The target was a 4'-phosphopantetheinyl transferase superfamily protein from Candidatus Scalindua sp.

Target sequence: MIDLFYTFFDTPLATDTWNSYLQNVPEEIQTQVIRFKRWQDRHSCLLGKILLREGLKKHGYPPDCLNNLSYSTYKRPFIDNSIDFNISHSGEYVMCAINTDGRVGIDIERKKPLNFAEFRNYMTPDEWDTMREAPDQSEYFYDLWTVKESVIKAEGKGLSIPLLDIHRVGDTANFNKNIWYIKKVAIDLNYSCHVATNNITPEICVCKFMSNKEFLP

Starting nanobody, numbered sequentially: QVQLVESGGGLVQAGGSLRLSCTASGRTFSIGAVAWFRQAPGKERDRVSAIYVLSDSTWYHDSVKGRFTISRDNAKNTVYLQMNSLKPEDTAVYYCAAVSITSSNIRGEYDYWGQGTQVTVSS

Predicted starting complex, target first:
Amino acid sequence: MIDLFYTFFDTPLATDTWNSYLQNVPEEIQTQVIRFKRWQDRHSCLLGKILLREGLKKHGYPPDCLNNLSYSTYKRPFIDNSIDFNISHSGEYVMCAINTDGRVGIDIERKKPLNFAEFRNYMTPDEWDTMREAPDQSEYFYDLWTVKESVIKAEGKGLSIPLLDIHRVGDTANFNKNIWYIKKVAIDLNYSCHVATNNITPEICVCKFMSNKEFLP
Amino acid sequence: QVQLVESGGGLVQAGGSLRLSCTASGRTFSIGAVAWFRQAPGKERDRVSAIYVLSDSTWYHDSVKGRFTISRDNAKNTVYLQMNSLKPEDTAVYYCAAVSITSSNIRGEYDYWGQGTQVTVSS
């Protein structure tokens, strides 16, 4: 079972709400948050941690569970071997996927006008030809992109994974001998969002977290 | 698992209005997006408008912007297409379609389809 928590924001949080959320994460994370120059980046970072905390609490972790965060050599956060999670944000959305039965990666991207010729060398000939023939080239490109990014994040080895080595086949994507099961999330017309997991028949429960709600300790 | 039923079609004079309804039954909690499509005789089926349940974001084909409005009523599991300032070229069979919140569909296809309702705009 995968739980997908998300929130939407388009304006700054009220000051009291912001301060409450900030106090509910470890000081190291507070420091990370306040270093961002743009308020949008501060909000995306903090809300990602709040979603993670809430998701972990749903699975029996204590309210101070973020004190136990560790980071891999690839900067991927983890707590223990019993649960996996992954955070992604773009534009107005913050997403946190939690998996109790395996690995999970998530990617969300706001769709923007692109010159697709600039990306030719990051696509196989088959992917390029399919995009050129697609009724909506932008939708195809962003869906391909978020599929590949979700796989990279589930693998957890960052930039060491070549985009050209990730091959989508139906509802799966393959990298080396690893098979990742792919789900598209219908969140918003202007975004592309995919989840990658090693669960063979993944089921995803999607839960909205209201960003303006005061969060209880 | 989800069934969709369209209603509200009919005959109307140019400049008139109609409101189409798409009522969902079954596992309606799993619906992530609903769209209206139309197909005129001898033409391919085209998407007219769409609404995303999680965001309430909406999309309109350029040919209907400013004239058509998509909306939903969660209590009735119903999505509406309000069609104003109708033109003879709006004459088509209108279909409601839906996709799940999460899907494995790689082509962006809709999982569920209604039977269609005829809209005829006379001059």
């Amino acid at each position: 079972m995968i739980d997908l928590f998300y929130t939407f924001f388009d304006t700054p949080l009220a000051t009291d709400t912001w301060n409450s959320y900030l106090q509910n994460v470890p000081e190291e994370i507070q420091t990370q948050v306040i270093r961002f120059k743009r308020w949008q980046d501060r909000h995306s970072c903090l809300l990602g941690k709040i979603l993670l905390r809430e998701g972990l609490k749903k699975h029996g972790y204590p309210p101070d569970c973020l004190n136990n965060l560790s980071y891999s050599t690839y900067k991927r956060p983890f707590i223990d071997n019993s649960i996996d999670f992954n955070i992604s944000h773009s534009g107005e959305y913050v997403m946190c996927a939690i998996n109790t039965d395996g690995r999970v990666g998530i990617d969300i991207e706001r769709k923007k006008p692109l010159n697709f010729a600039e990306f030719r060398n990051y696509m196989t000939p088959d992917e390029w030809d399919t995009m050129r023939e697609a009724p909506d080239q932008s939708e195809y490109f962003y869906d391909l992109w978020t599929v590949k990014e979700s796989v990279i994040k589930a693998e957890g080895k960052g930039l060491s994974i070549p985009l050209l080595d990730i091959h989508r086949v139906g509802d799966t994507a393959n990298f080396n001998k690893n098979i990742w099961y792919i789900k598209k999330v219908a969140i918003d017309l202007n975004y592309s969002c995919h989840v990658a997991t090693n669960n063979i028949t993944p089921e995803i429960c999607v839960c909205k977290f209201m960003s303006n709600k005061e969060f209880l300790p | 698992q989800v069934q969709l039923v369209e209603s509200g079609g009919g005959l109307v004079q140019a400049g008139g209005s109609l409101r189409l309804s798409c009522t969902a039954s079954g596992r309606t909690f799993s619906i992530g997006a609903v769209a209206w499509f139309r197909q005129a005789p001898g033409k391919e089926r085209d998407r007219v408008s769409a609404i995303y349940v999680l965001s309430d974001s909406t999309w309109y084909h350029d040919s209907v912007k400013g004239r058509f409005t998509i909306s939903r009523d969660n209590a009735k599991n119903t999505v509406y297409l309000q069609m104003n300032s109708l033109k003879p070229e709006d004459t088509a069979v209108y279909y409601c379609a839906a996709v799940s919140i999460t899907s494995s569909n790689i082509r962006g296809e809709y999982d569920y389809w209604g039977q269609g309702t005829q809209v005829t705009v006379s001059s």

All structures and binding changes described here are computational predictions, not experimental observations.

## Candidate 1: L54I/S57Y

In the binder's CDR2, Leu54 rested against target Ile187, and Ser57 hydrogen-bonded to the backbone of target Leu189. In this binder, L54I/S57Y sharply reduced predicted binding. No reliable pose emerged, though a bulky tyrosine would probably struggle to reproduce serine's short hydrogen bond.

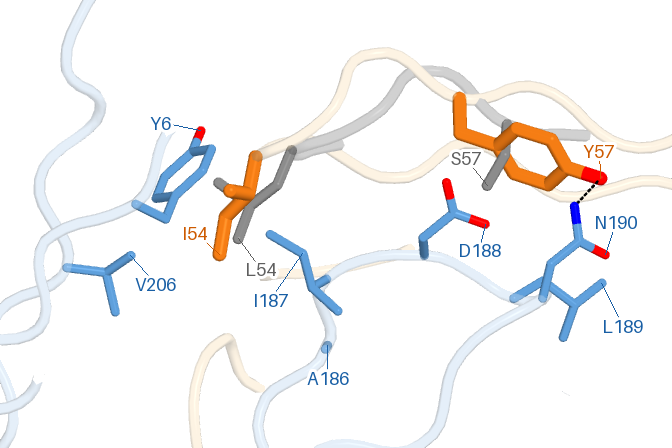
L54I/S57Y near target Ile187 and Leu189, with old side chains gray, new ones orange and target residues blue. The close-ups each come from a single predicted structure, whose polar contacts are dashed; some don't hold up in repeat predictions, and the text doesn't count them.

## Candidate 2: S57N/S104D

This pair replaced Ser57, the partner of target Leu189, and CDR3's Ser104, which touched target Asp171 and hydrogen-bonded to Lys183. Relative to the starting design, modelled binding fell steeply. The complex was uncertain, but a carboxylate beside Asp171 could be repelled.

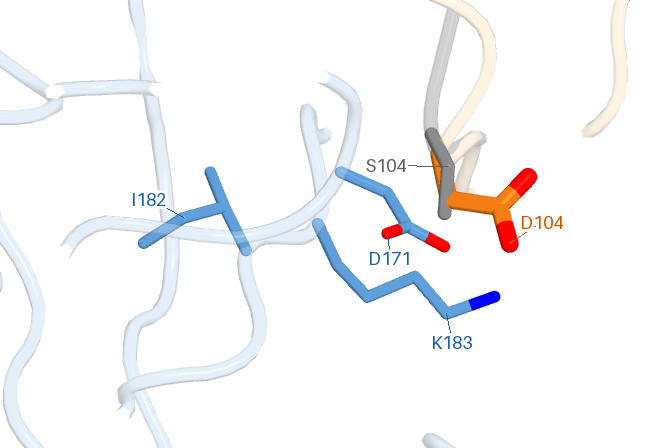
S104D beside target Asp171 and Lys183.

## Candidate 3: Y52F/S55I/I106Y

Binder Tyr52 lay against target Ala186, Asp188 and Leu189, Ser55 hydrogen-bonded to the target's Ile187 backbone, and Ile106 touched target Arg168 and Gly170. The variant's predicted hold was far looser than the starting design's. It could not be placed reliably; isoleucine's lack of a hydroxyl at position 55 is one possible cause.

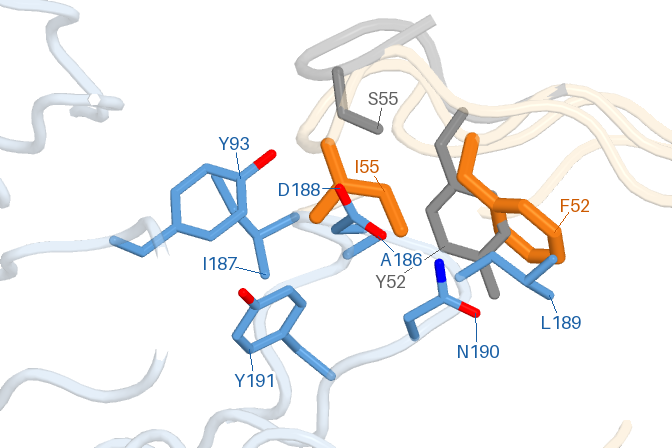
S55I and Y52F overlaid on the earlier pose, near target Ala186 through Leu189.

## Candidate 4: W59M/S104D

Binder Trp59 leaned on target Leu189, while Ser104 contacted target Asp171 and Lys183. Together, these edits reduced predicted binding.

Met59 only grazed Leu189. Asp104 still touched both neighbors, but lost the hydrogen bond to Lys183 and brought its negative charge close to Asp171. Thinner hydrophobic packing and charge repulsion may both have contributed.

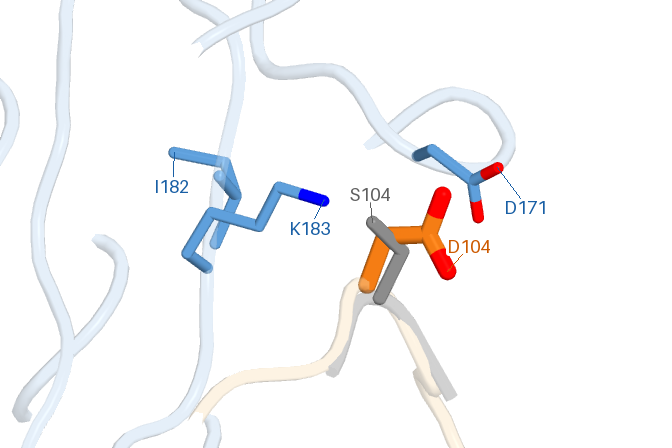
S104D with target Asp171, Ile182 and Lys183.

## Candidate 5: I101G/S103I/I106P

Binder Ile101 and Ser103 made backbone-to-backbone hydrogen bonds with target Ala186 and Lys184, respectively. Ile101 also touched target Val206, and Ile106 met target Arg168 and Gly170. The computed effect was a large loss of binding, with no dependable pose. Glycine may have sacrificed packing and made this backbone pairing too flexible.

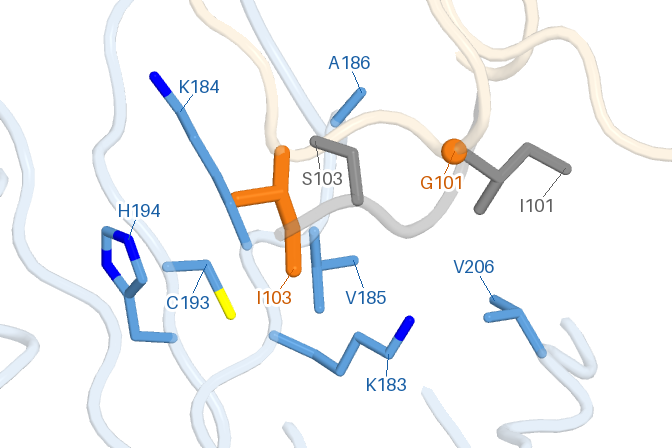
I101G and S103I overlaid on the earlier pose, near target Lys184, Ala186 and Val206.

## Candidate 6: S55I/S57T/S104A

These three binder serines hydrogen-bonded to target Ile187, Leu189 and Lys183, respectively. Judged against the starting design, the expected grip was much weaker. No clear binding mode formed. Only threonine retained a hydroxyl, so losing several polar contacts at once is a plausible explanation.

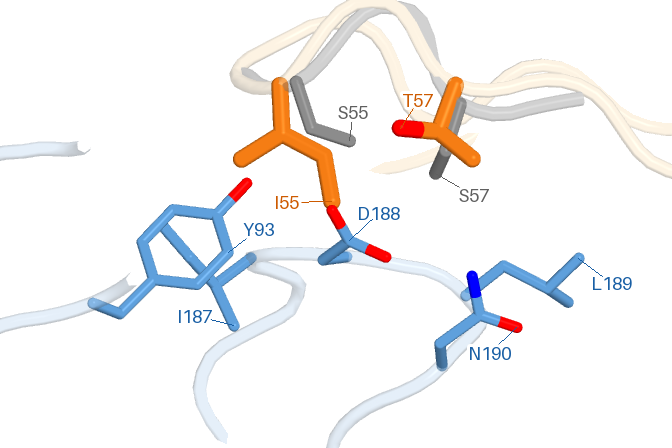
S55I and S57T overlaid on the earlier pose, beside target Ile187 through Leu189.

## Candidate 7: A33V/D56G/S100R

Binder Ala33 in CDR1 and Asp56 in CDR2 had no consistent target contact, and Ser100 only brushed target Ala186. The combination boosted predicted binding, and all three edits were carried forward in the best design so far.

Val33 and Arg100 only grazed Ala186, and Gly56 made no steady contact, so the contacts do not explain the gain. Loop shape or overall charge may have mattered.

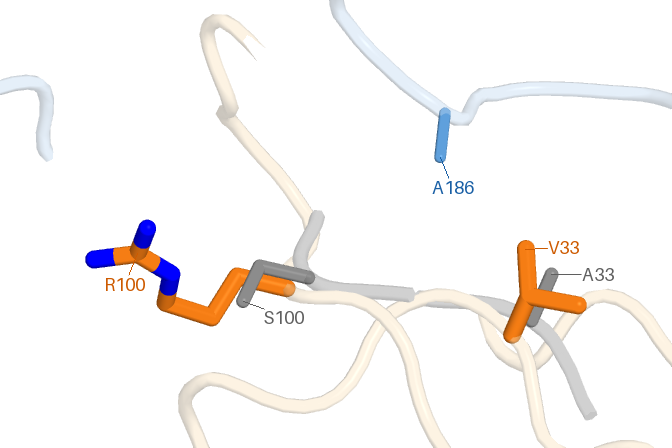
S100R and A33V near target Ala186.

## Candidate 8: Y52T/R100I/S103R

Binder Tyr52 covered target Ala186, Asp188 and Leu189, Arg100 skimmed Ala186, and Ser103 paired with the backbone of target Lys184. Relative to the best design so far, modelled binding dropped greatly. There was no trustworthy pose, but threonine seems too small to replace the aromatic ring's broad contact.

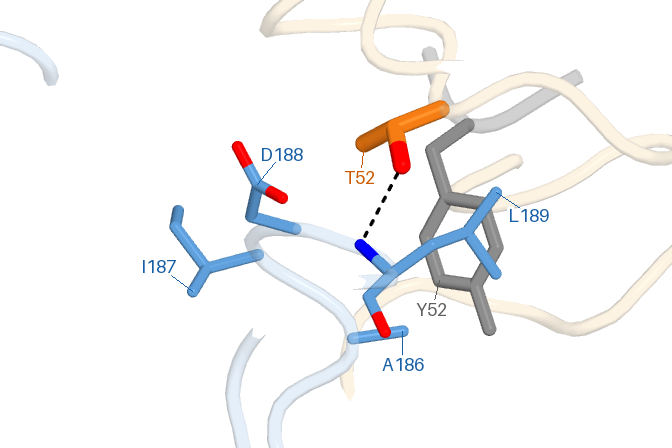
Y52T facing target Ala186, Asp188 and Leu189.

## Candidate 9: L54V/W59E

Binder Leu54 and Trp59 made hydrophobic contacts with target Ile187 and Leu189, respectively. The variant's predicted hold was far looser than that of the best design so far.

Val54 touched target Tyr6 as well as Ile187, and Glu59 still reached Leu189. Contact alone was apparently insufficient: a carboxylate is a poor partner for leucine, although the valine could share the blame.

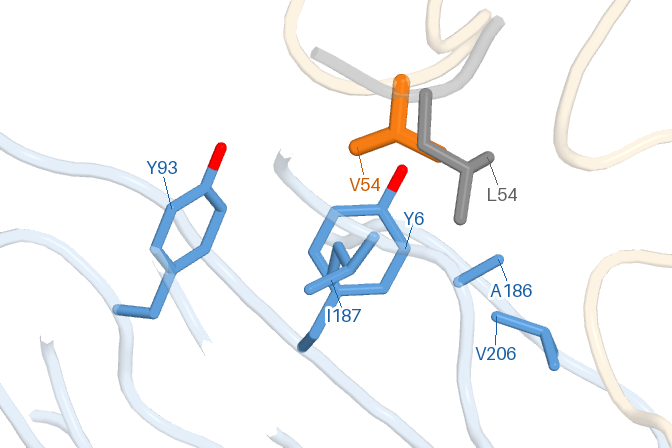
L54V near target Tyr6 and Ile187.

## Candidate 10: S57Y/T102L

Binder Ser57 bonded to the target's Leu189 backbone, and Thr102 sat against target Ile204. These edits greatly reduced computed binding and left the pose unresolved. Leucine might seem suited to Ile204, but any benefit could have been masked by S57Y, also present in candidate 1.

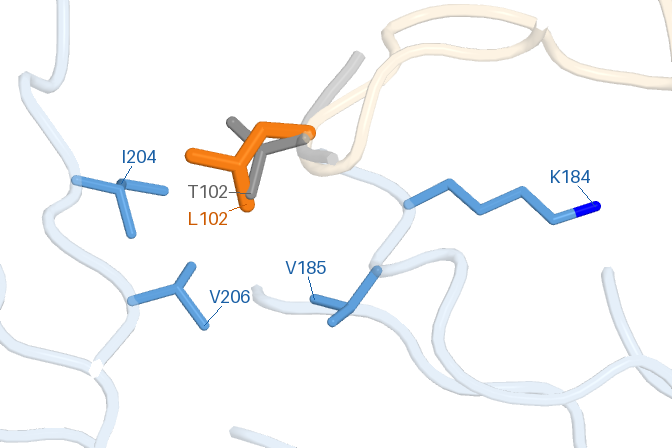
T102L near target Ile204 and Val206.

## Candidate 11: L54V/S55V/S104K

Binder Leu54 and Ser55 engaged target Ile187, while Ser104 hydrogen-bonded to target Lys183. The predicted result was much poorer binding, without a settled pose. Both serine hydroxyls were gone, and a lysine that might attract target Asp171 could also repel Lys183.

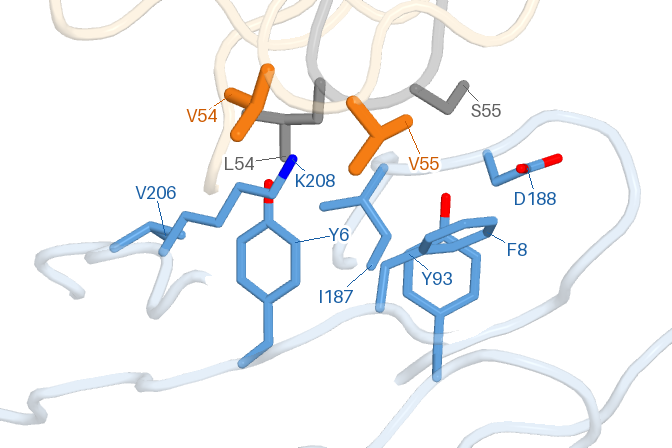
S55V and L54V near target Tyr6, Ile187 and Asp188.

## Candidate 12: T58K/I106P

Binder Thr58 only brushed target Leu189, and Ile106 no longer made steady contact in the best design so far. Against that design, the variant's modelled hold was firmer, and both edits were kept.

Pro106 nestled against target Arg168 and Gly170, while Lys58 still only brushed Leu189. Proline may have stiffened CDR3 in a suitable shape, but neither edit was tested alone.

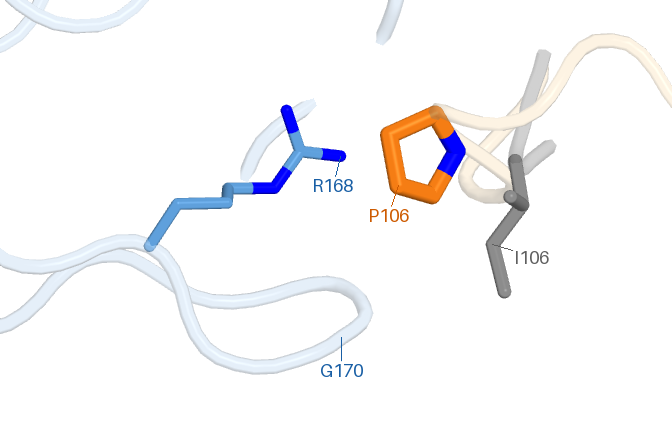
I106P beside target Arg168 and Gly170, with the old binder overlaid on the new pose.

## Candidate 13: Y52W/S103V

Binder Tyr52 rested on target Ala186, Asp188 and Leu189, and Ser103 shared a backbone hydrogen bond with target Lys184. In this binder, the pair severely reduced predicted binding. No convincing pose emerged. Tryptophan may have crowded the target loop, or valine may have hindered the backbone's close approach.

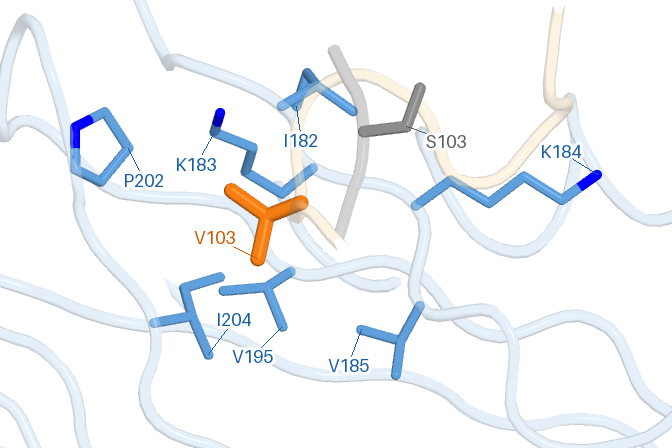
S103V overlaid on the earlier pose, near target Lys183, Lys184 and Ile204.

## Candidate 14: G32D/L54Y

Binder Gly32 lightly touched target Ala186, and Leu54 now contacted both target Tyr6 and Ile187. Relative to the best design so far, expected binding fell sharply. The geometry was uncertain, but both replacements added bulk where there may have been little room.

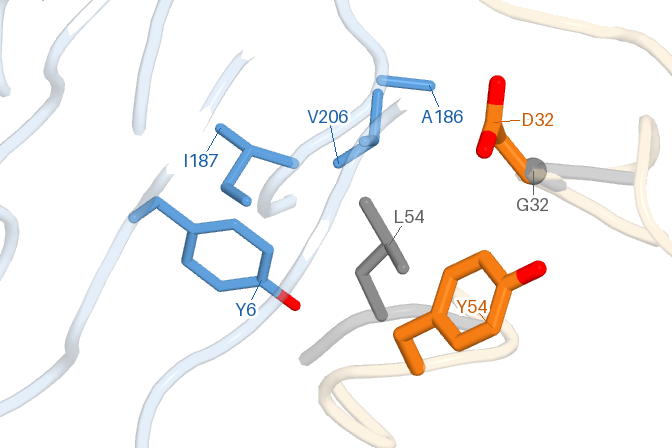
L54Y and G32D overlaid on the earlier pose, near target Tyr6, Ala186 and Ile187.

## Candidate 15: G32S/W59R/S103M

Binder Gly32 skimmed target Ala186, Trp59 covered target Leu189, and Ser103 paired with target Lys184. The computed hold became far looser, with no reliable placement. As in candidates 4 and 9, losing tryptophan's broad nonpolar face may have contributed.

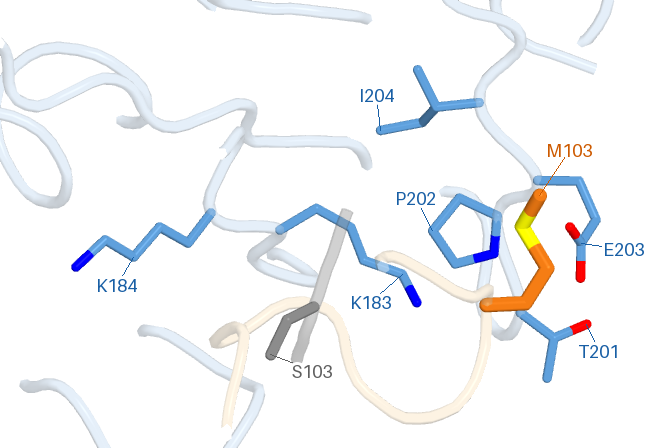
S103M overlaid on the earlier pose, near target Lys184, Pro202 and Ile204.

## Candidate 16: S57N/S103A/P106Q

Binder Ser57 and Ser103 bonded to the target backbone at Leu189 and Lys184, while Pro106 met target Arg168 and Gly170. These edits cut predicted binding heavily and gave no clear pose. Alanine is unlikely to crowd anything, so altered hydrogen bonding or a more mobile CDR3 seems more plausible.

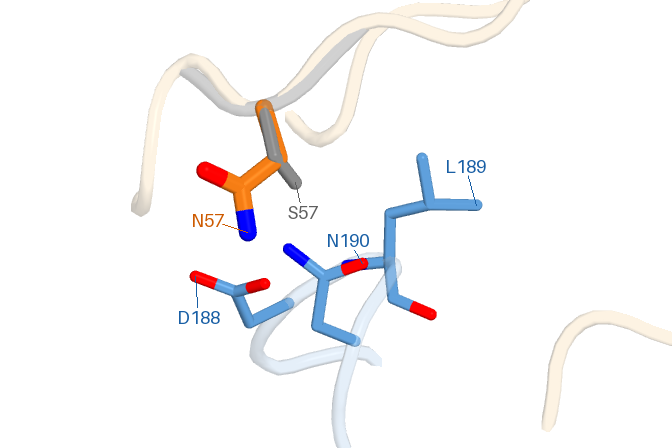
S57N overlaid on the earlier pose, beside target Asp188, Leu189 and Asn190.

## Candidate 17: S57R/T102V/P106A

Binder Ser57 bonded to target Leu189, Thr102 touched target Ile204, and Pro106 lay against target Arg168 and Gly170. The variant did essentially nothing to predicted binding relative to the best design so far, and was not kept.

Arg57 formed salt bridges with target Glu92 and Asp188, and Val102 touched target Lys183 and Ile204. However, Ala106 retained only Gly170, and binder positions 55 and 57 lost their hydrogen bonds to the target backbone. Gains and losses may have cancelled.

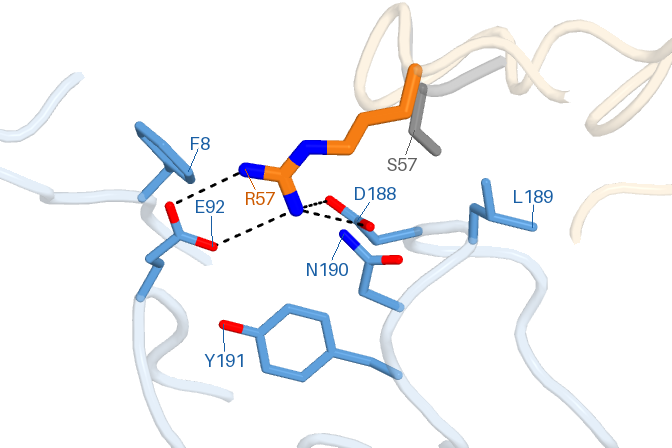
S57R near target Glu92, Asp188 and Leu189.

## The best design and what the predictions favor

Candidate 12 was the overall best, carrying A33V/D56G/T58K/S100R/I106P. It was predicted to bind far better than the start, with a confidently modelled interface.

Final sequence: QVQLVESGGGLVQAGGSLRLSCTASGRTFSIGVVAWFRQAPGKERDRVSAIYVLSGSKWYHDSVKGRFTISRDNAKNTVYLQMNSLKPEDTAVYYCAAVRITSSNPRGEYDYWGQGTQVTVSS

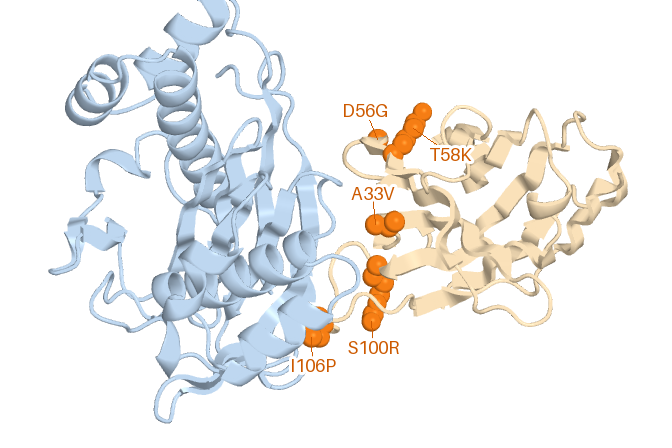
The final complex, with the target pale blue, the binder pale orange and side chains that differ from the start as orange spheres.

The predictions favor a CDR2 that fits the target loop from Ala186 to Leu189: aromatic Tyr52 and Trp59 and aliphatic Leu54 for packing, and small hydroxyl side chains at 55 and 57 for hydrogen bonds to its backbone. Arginine at 57 was tolerated in one combination, where it reached acidic target residues.

In CDR3, they favor Ile101 and Ser103 pairing with the target backbone at Ala186 and Lys184, a compact residue at 102 against target Ile204, neutral Ser104 beside target Asp171 and Lys183, and proline at 106.

Both predicted gains came from positions with little or no steady contact beforehand. Because edits always came in groups, individual preferences remain inferences. With that caveat, the predictions argue against charge at binder positions 59 and 104, added bulk at 32, 54 and 103, and removing the hydroxyls at 55 and 104.